Editing a minibinder against a single-stranded DNA-binding protein

The target was single-stranded DNA-binding protein from Morganellaceae.

Target sequence: MADMNQCNFTGRIGSLELRYIPNGSAIMQFSLAIGESRKDDNGQWIDKTTWVRCEAWGGSAEYMDRNAQKGTQVRITAKVEVKEWEDKQTGQKRSSTIFKTKEIQILGNRKESNSNQAGSQQPARQPQQSQQQTPQNEPPMDWDDQEIPF

Starting binder sequence: SSPESPEEMLEEMGMTPEELLAFMRDQERRLREAEAAGASPEAIEFYAEFYEYYRELFEDVLERLEARAAQ

Predicted complex (target, then binder):
């Protein structure tokens, strides 16, 4: 009856933004950089990056907000959704694709925190408890224009 | 599941039409703020692409809601 619609990616988070709808549900909109490497003619490794647009909803969005940031490596399982339309001014066909995350697993923060930076970089990892004080969305009511530039 | 009406899609997302309207207004505001702040083209594209996706996906629902609000 229904076809399968499932994508699996690993990649590094680019931009991410947490939002709430009026009923209190959380939505994390983020970009994911999916890299591959190959050698060039000089024997040097070169990288190619594919960017995809993703969303996570509810508990997954809040989980990402607490545990992920730009550069965090993740694995996701997602459903692809595509909307196509015609640009009313130019007549050109347009499309937009979003990957709706079903499952997410943080890969980079846990596996690499002890390997090098974490040894003496605990301030970079451990002091993140202070992050709860300055999260831009932490006090939404207090985010007046004065809250500011973060 | 099969392709469905915009209303069924909203139900799957857990949103009422009014919640969709609020969500769209928030997305548009963030896009406008990024433009006003002179954000990079890449940052503006990030906001714009999510906004356009939902605007086009729910165009008919949003038009009906906007027409009711204008009454």
């Amino acid at each position: 009856m229904a076809d399968m619609n499932q994508c699996n990616f690993t990649g590094r988070i680019g931009s991410l933004e947490l939002r709430y709808i009026p009923n209190g549900s959380a939505i994390m909109q983020f970009s994911l950089a999916i890299g591959e490497s190959r050698k060039d003619d000089n024997g040097q490794w070169i990288d190619k990056t594919t960017w995809v647009r993703c969303e996570a909803w509810g508990g997954s969005a809040e989980y990402m907000d607490r545990n992920a940031q730009k550069g965090t490596q993740v694995r996701i399982t997602a459903k692809v959704e595509v909307k196509e339309w015609e640009d009313k001014q130019t007549g050109q066909k347009r499309s937009s694709t979003i990957f709706k995350t079903k499952e997410i697993q943080i890969l980079g923060n846990r596996k690499e925190s002890n390997s090098n930076q974490a040894g003496s970089q605990q301030p970079a990892r451990q002091p993140q408890q202070s992050q709860q004080q300055t999260p831009q969305n932490e006090p939404p009511m207090d985010w007046d224009d004065q809250e500011i530039p973060f | 599941s099969s392709p469905e009406s915009p209303e069924e899609m909203l139900e799957e997302m857990g949103m009422t039409p009014e919640e969709l309207l609020a969500f769209m207004r928030d997305q548009e505001r963030r896009l406008r703020e990024a433009e006003a702040a002179g954000a990079s083209p890449e940052a503006i594209e990030f906001y714009a692409e999510f906004y356009e996706y939902y605007r086009e996906l729910f165009e008919d629902v949003l038009e009906r809601l906007e027409a009711r609000a204008a009454q």

All structures and outcomes described here were predicted by computation, and none was measured.

Trial 1. The binder edits p.Met13Ile + p.Phe46Glu + p.Glu59Asp were far inferior by the score to the starting design, which remained the parent. Binder Phe46, in helix 3, had rested on target Ser15, Gln29, Phe30 and Ser31, but the variant could not be placed confidently. Putting a charge where a ring had covered these strands was a plausible cause, although the edits were not tested separately.

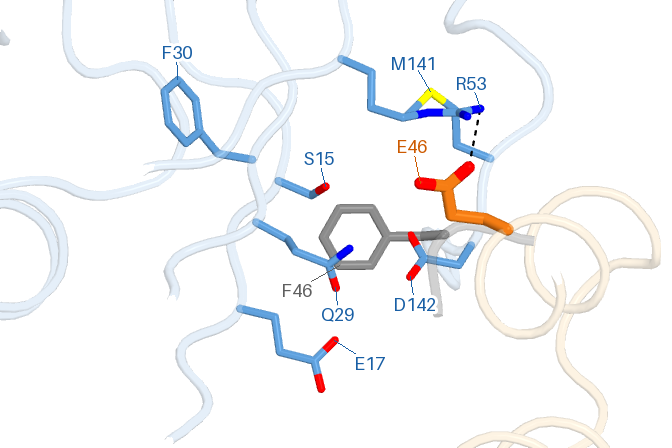
The p.Phe46Glu edit, with the old side chain gray, the new one orange and target residues, including Ser15, Gln29 and Phe30, blue. Only one of the repeated predictions is pictured each time, with dashes for its possible hydrogen bonds; the description keeps to bonds found in a majority of the models.

Trial 2. With p.Met24Val + p.Gln27His + p.Asp60Glu, the design was superior by the score and became the parent. In helix 2, binder His27 preserved the hydrogen bond to target Gln29 and added packing and hydrogen bonding with target Arg19. Binder Glu60, longer than aspartate, reached a salt bridge with target Lys83, while position 24 stayed out of contact. Either gain may have outweighed the packing lost elsewhere, including at target Pro22 and Asn23.

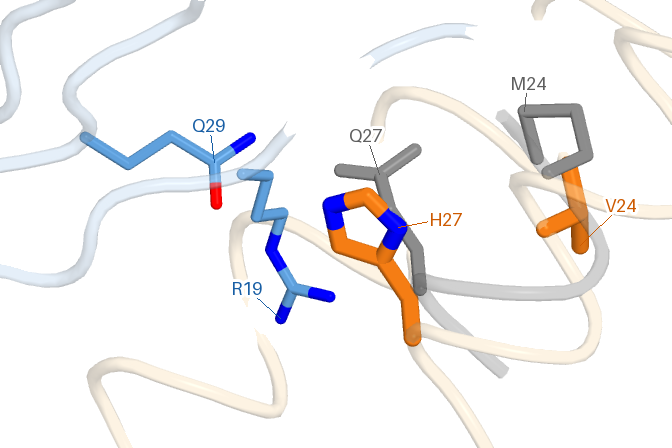
The p.Gln27His and p.Met24Val edits, with target Arg19 and Gln29.

Trial 3. The helix 3 edit p.Glu42Ile left the design level with the parent and was not kept. Neither side chain made steady contact with the target. A nearby salt bridge between binder Glu45 and target Arg53 disappeared, apparently at little cost.

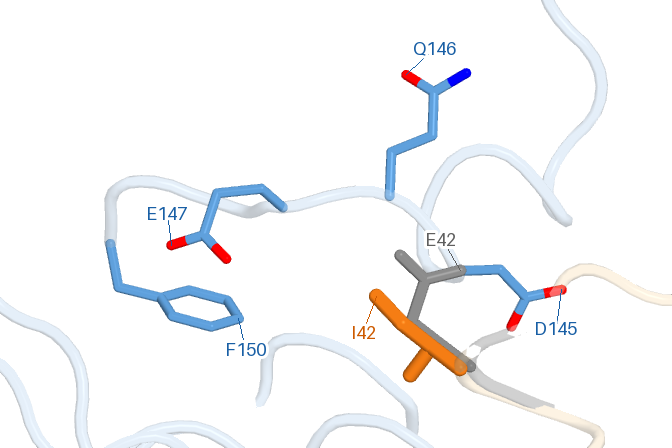
The p.Glu42Ile edit, with target Asp145, Gln146, Glu147 and Phe150.

Trial 4. Combining p.Arg30Trp + p.Glu42Ser + p.Tyr54Ala gave a design that was far inferior by the score and had no reliable pose. Binder Arg30 had formed a salt bridge with target Glu17, and binder Tyr54 had packed against and hydrogen-bonded to target Glu55. Tryptophan lacks the charge and alanine lacks the ring and hydroxyl, so either edit could have been responsible.

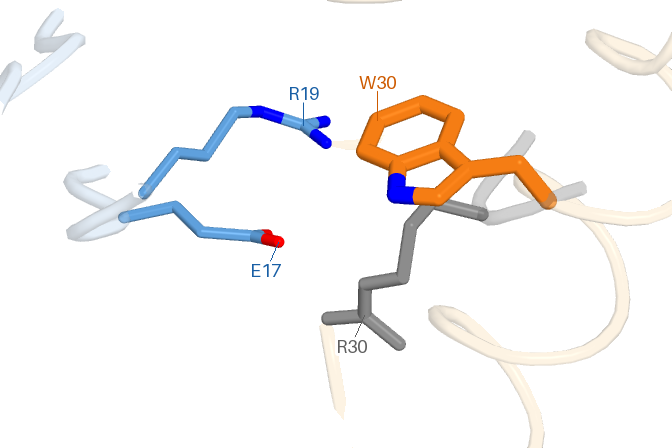
The p.Arg30Trp edit laid onto the parent's pose, with target Glu17 and Arg19.

Trial 5. The set p.Glu49Gln + p.Phe50Ala + p.Tyr53Lys proved greatly inferior by the score, and its placement was uncertain. In the parent, binder Glu49 paired with target Arg53, while the rings of binder Phe50 and Tyr53 lay across the target's strands, both touching its Ile98. Removing the charge and both rings at once probably stripped helix 3 of its central footing.

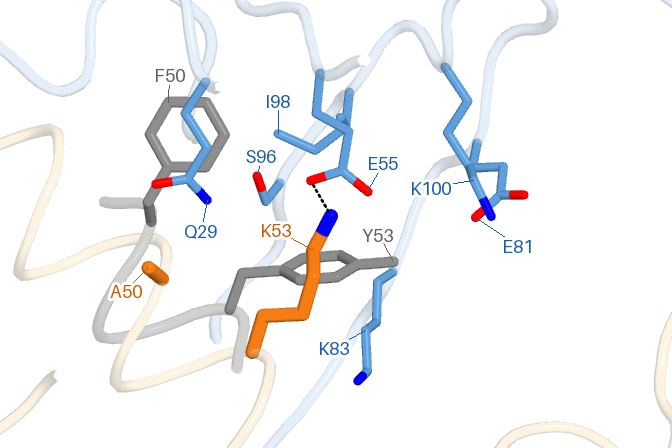
The p.Phe50Ala and p.Tyr53Lys edits, with target residues including Gln29, Glu55, Glu81, Lys83 and Ile98.

Trial 6. For p.Met13Ile + p.Asp26Gly + p.Tyr53Val, the result was far inferior by the score. Binder Ile13 touched target Trp57 as methionine had, but glycine gave up the salt bridge to target Arg19. Valine retained packing on target Ile98 while losing tyrosine's contacts with target Glu81, Lys83 and Ser96. Glycine and valine also suit helices poorly, which may have compounded these losses.

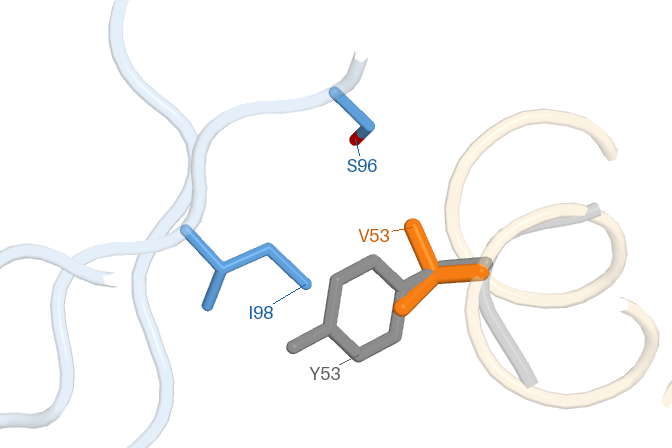
The p.Tyr53Val edit, with the parent laid onto the new pose beside target Ser96 and Ile98.

Trial 7. The single edit p.Glu56Gln was superior by the score and was carried forward. This helix 3 position packed against target Lys83 and Trp85 both before and after, and binder Tyr53 gained packing on target Glu81. Glutamine keeps glutamate's shape without its charge, so it may have eased repulsion along an acidic stretch of the binder while preserving the fit.

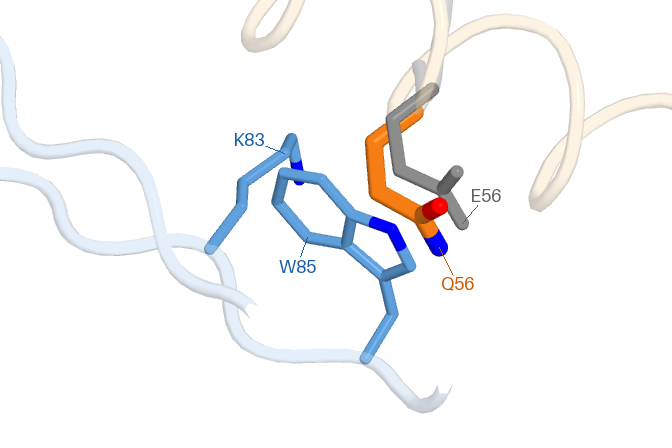
The p.Glu56Gln edit, with target Lys83 and Trp85.

Trial 8. Introducing p.His27Phe + p.Phe50Trp + p.Glu52Pro made the design far inferior by the score, with no dependable model of the complex. Phenylalanine could not supply histidine's hydrogen bonds, and tryptophan may have been too bulky for the site around target Gln29, Arg53 and Ile98. Proline removed the binder's charge partner for target Arg94 and probably disturbed helix 3. The blame could not be apportioned.

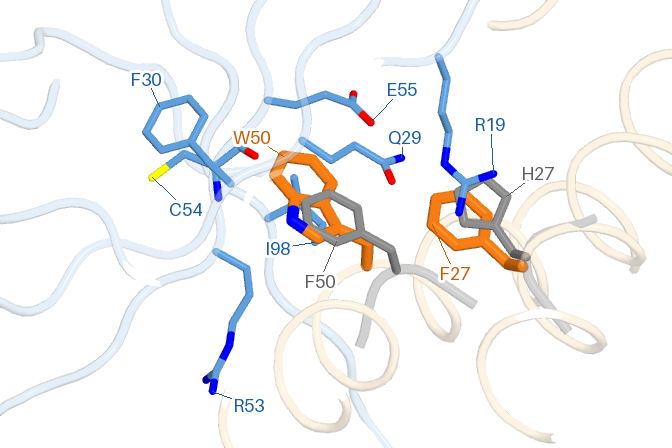
The p.Phe50Trp and p.His27Phe edits laid onto the parent's pose, with target residues including Arg19, Gln29, Arg53 and Ile98.

Trial 9. The variant p.Glu19Arg + p.Phe46Ser + p.Glu52Arg was inferior by a wide margin and found no convincing pose. Serine was probably too small to replace a ring that covered target Ser15 to Glu17, Gln29 and Phe30. However, reversing the charge of binder Glu52, the partner of target Arg94, could also have contributed, as could altering binder Glu19 beside target Pro22.

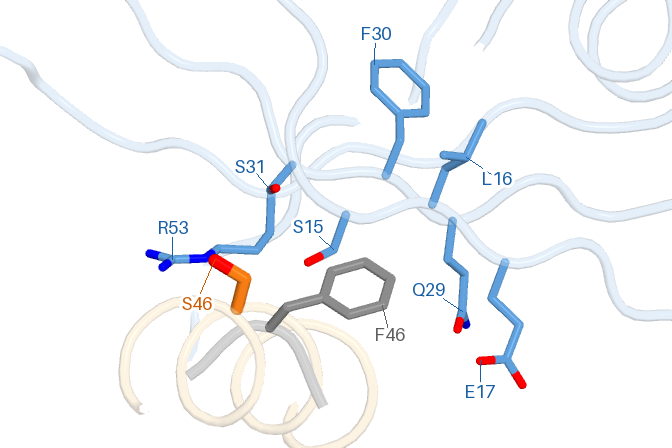
The p.Phe46Ser edit laid onto the parent's pose, with target residues including Ser15, Leu16, Gln29 and Phe30.

Trial 10. Removing a hydroxyl from helix 3 through p.Tyr51Phe left the design far inferior by the score. Neither ring steadily touched the target, so direct contacts did not explain the result. Elsewhere, binder Phe46 lost packing on target Leu16 and Gln29, and binder Tyr47 lost its hydrogen bond to target Glu17, suggesting an indirect effect on how the helix sat.

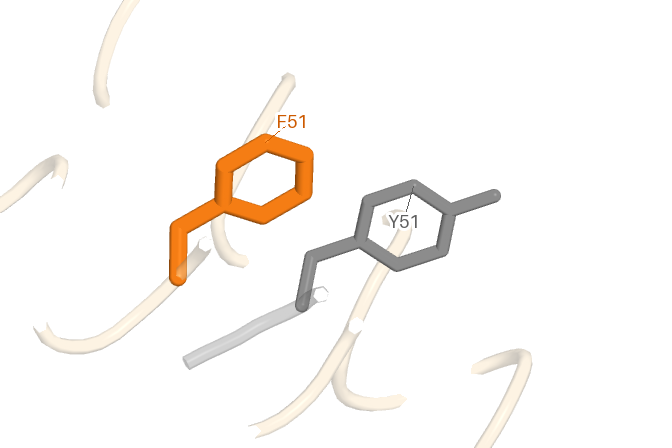
The p.Tyr51Phe edit, with no target residue close enough to be drawn.

Trial 11. Further along helix 3, p.Arg55Met was greatly inferior by the score. This position had no steady target contact in either form, yet binder His27 lost its hydrogen bond to target Arg19, and binder Phe46 parted from target Leu16. Arginine may have stabilized the acidic binder, but the contacts left the cause open.

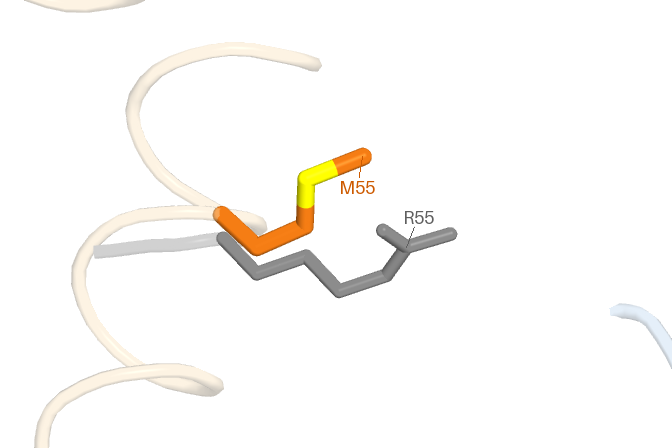
The p.Arg55Met edit, with no target residue near enough to appear.

Trial 12. Together, p.Arg30Lys + p.Glu49Asp + p.Leu57Val were inferior by the score. Binder Lys30 maintained the salt bridge to target Glu17, and binder Val57 still touched target Lys83. Binder Asp49 formed a salt bridge with target Arg53 but lacked glutamate's hydrogen bonds to target Ser96 and the Thr97 backbone. Its shorter reach offered one explanation, though no edit was isolated here.

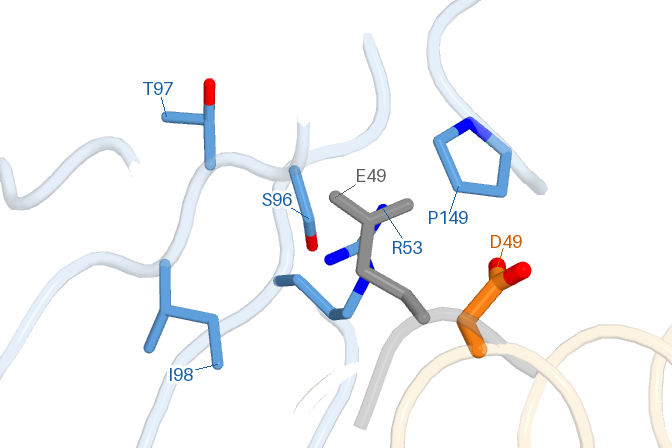
The p.Glu49Asp edit, with target residues including Arg53, Ser96 and Thr97.

Trial 13. On its own, p.Arg30His in helix 2 was far inferior by the score. Histidine leaned on target Arg19 instead of pairing with target Glu17, which also lost its hydrogen bond from binder Tyr47. Since lysine had preserved the salt bridge in a variant that suffered less, this position appeared to need a long, positively charged side chain.

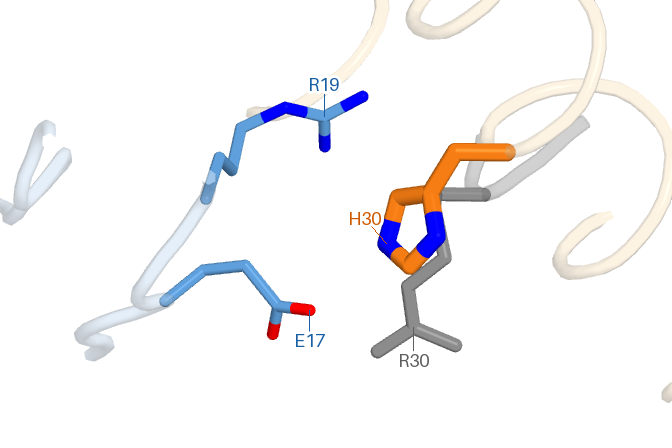
The p.Arg30His edit, with target Glu17 and Arg19.

Trial 14. Tested alone, p.Leu57Val was inferior to the parent by the score. Both side chains packed against target Lys83, but binder His27 lost its hydrogen bond to target Arg19. Shorter, beta-branched valine may have suited helix 3 less well. This edit could therefore have accounted for some or all of the decline in trial 12.

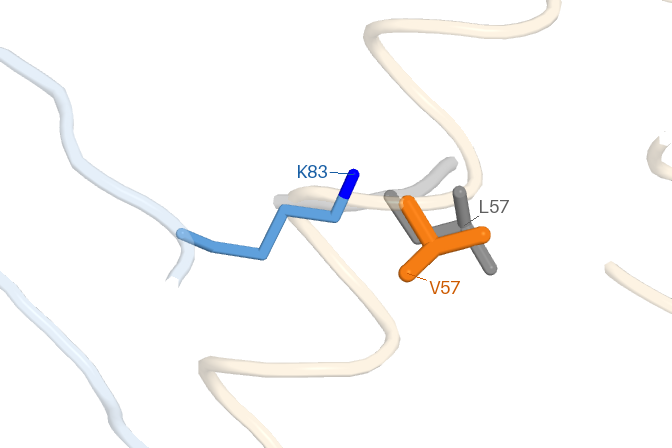
The p.Leu57Val edit, with target Lys83.

Trial 15. The combination p.Glu19Lys + p.Phe23His + p.Glu49Met came out far inferior by the score. Lysine gave up the contact with target Pro22, and histidine kept only target Ile21 from a patch that had included Arg19 and Ile27. Methionine lay against target Arg53 and Ser96 without glutamate's hydrogen bonds. Poorer hydrophobic cover and lost polar contacts may both have mattered.

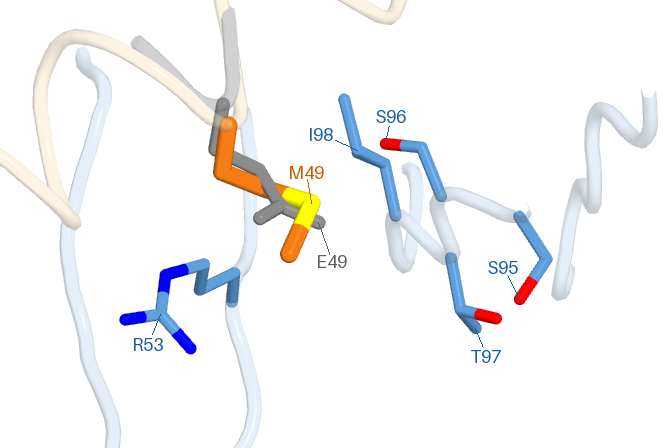
The p.Glu49Met edit, with target residues including Arg53, Ser96 and Thr97.

Trial 16. A design carrying p.Glu45Ala + p.Glu52Ala + p.Leu57Phe was inferior by the score. The alanines removed salt bridges from helix 3 to target Arg53 and Arg94, respectively, although packing on target Trp85 and Lys83 survived. Because the Arg53 bridge had seemed dispensable in trial 3, the lost Arg94 bridge and the bulk of binder Phe57 were the likelier causes.

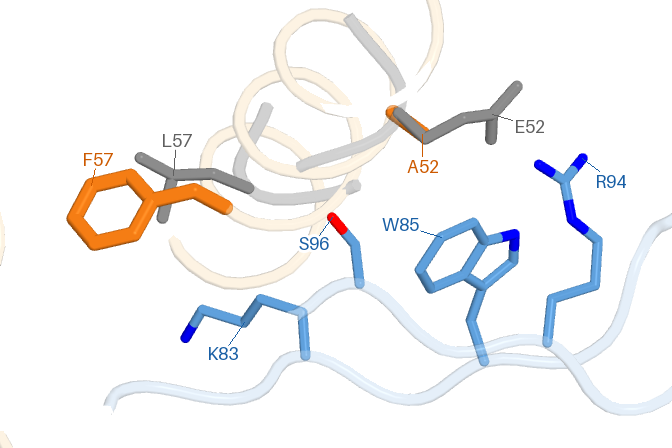
The p.Glu52Ala and p.Leu57Phe edits, with target Lys83, Trp85, Arg94 and Ser96.

Trial 17. With p.Leu31Tyr + p.Glu45Ala + p.Glu59Arg, the design was superior by the score and replaced the parent. The pose shifted, and binder position 45 exchanged its salt bridge to target Arg53 for packing on Phe150 at the target's C terminus. Binder Arg59 only grazed target Trp85, and binder Tyr31, like leucine, made no steady contact. The new nonpolar contact or the binder's reduced negative charge may have helped, but no single edit could be credited.

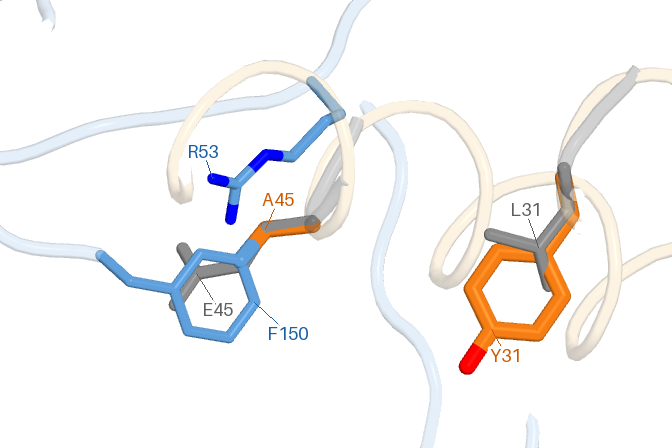
The p.Glu45Ala and p.Leu31Tyr edits, with target Arg53 and Phe150.

Trial 18. The loop edit p.Ser40Asp was about equal to the parent by the score and was not adopted. Serine had brushed target Asp144, whereas aspartate, in a shifted pose, brushed target Lys70. Binder Glu42 gained a salt bridge with target Arg53 without evident benefit, and the edited position appeared peripheral.

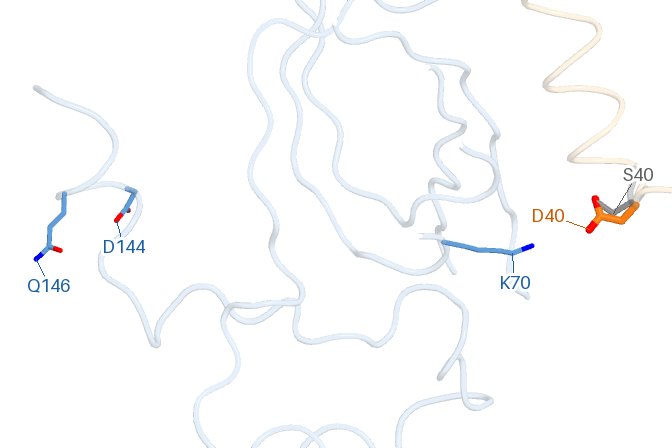
The p.Ser40Asp edit, with target Lys70, Asp144 and Gln146.

The best design was that of trial 17, carrying p.Met24Val + p.Gln27His + p.Leu31Tyr + p.Glu45Ala + p.Glu56Gln + p.Glu59Arg + p.Asp60Glu. It was far superior to the start by the score, and its interface was predicted with confidence.

Final binder sequence: SSPESPEEMLEEMGMTPEELLAFVRDHERRYREAEAAGASPEAIAFYAEFYEYYRQLFREVLERLEARAAQ

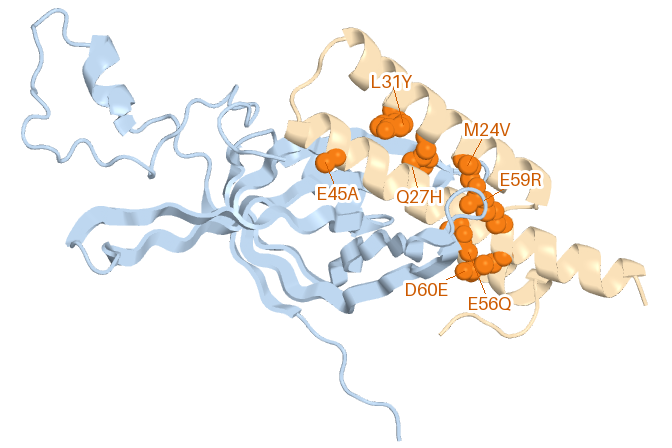
The whole final complex, with the target pale blue, the binder pale orange and side chains that differ from the start as orange spheres.

The predictions favored a binder that laid an aromatic face of helix 3 across the target's strands. Binder Phe46 covered the area around target Ser15 and Phe30, binder Phe50 and Tyr53 shared target Ile98, and binder Tyr47, Tyr53 and Tyr54 hydrogen-bonded to target Glu17, Glu81 and Glu55, respectively. From helix 2, binder Phe23 covered target Ile21 and Ile27.

Around these rings, the favored side chains matched the target's polar groups: a long cation at binder position 30 for target Glu17, an acid at 26 and histidine at 27 for target Arg19, and glutamates at 49, 52 and 60 for target Arg53, Arg94 and Lys83. Beside target Lys83, neutral glutamine was preferred at binder position 56 and leucine at 57. Single edits supported the choices at 30, 56 and 57, while the others rested on modelled contacts and combined edits.

The predictions disfavored combinations that shrank or charged the central rings, or put glycine or proline into the contacting helices. They also favored keeping binder Tyr51 and Arg55, where the replacements tried were costly even though neither residue steadily touched the target.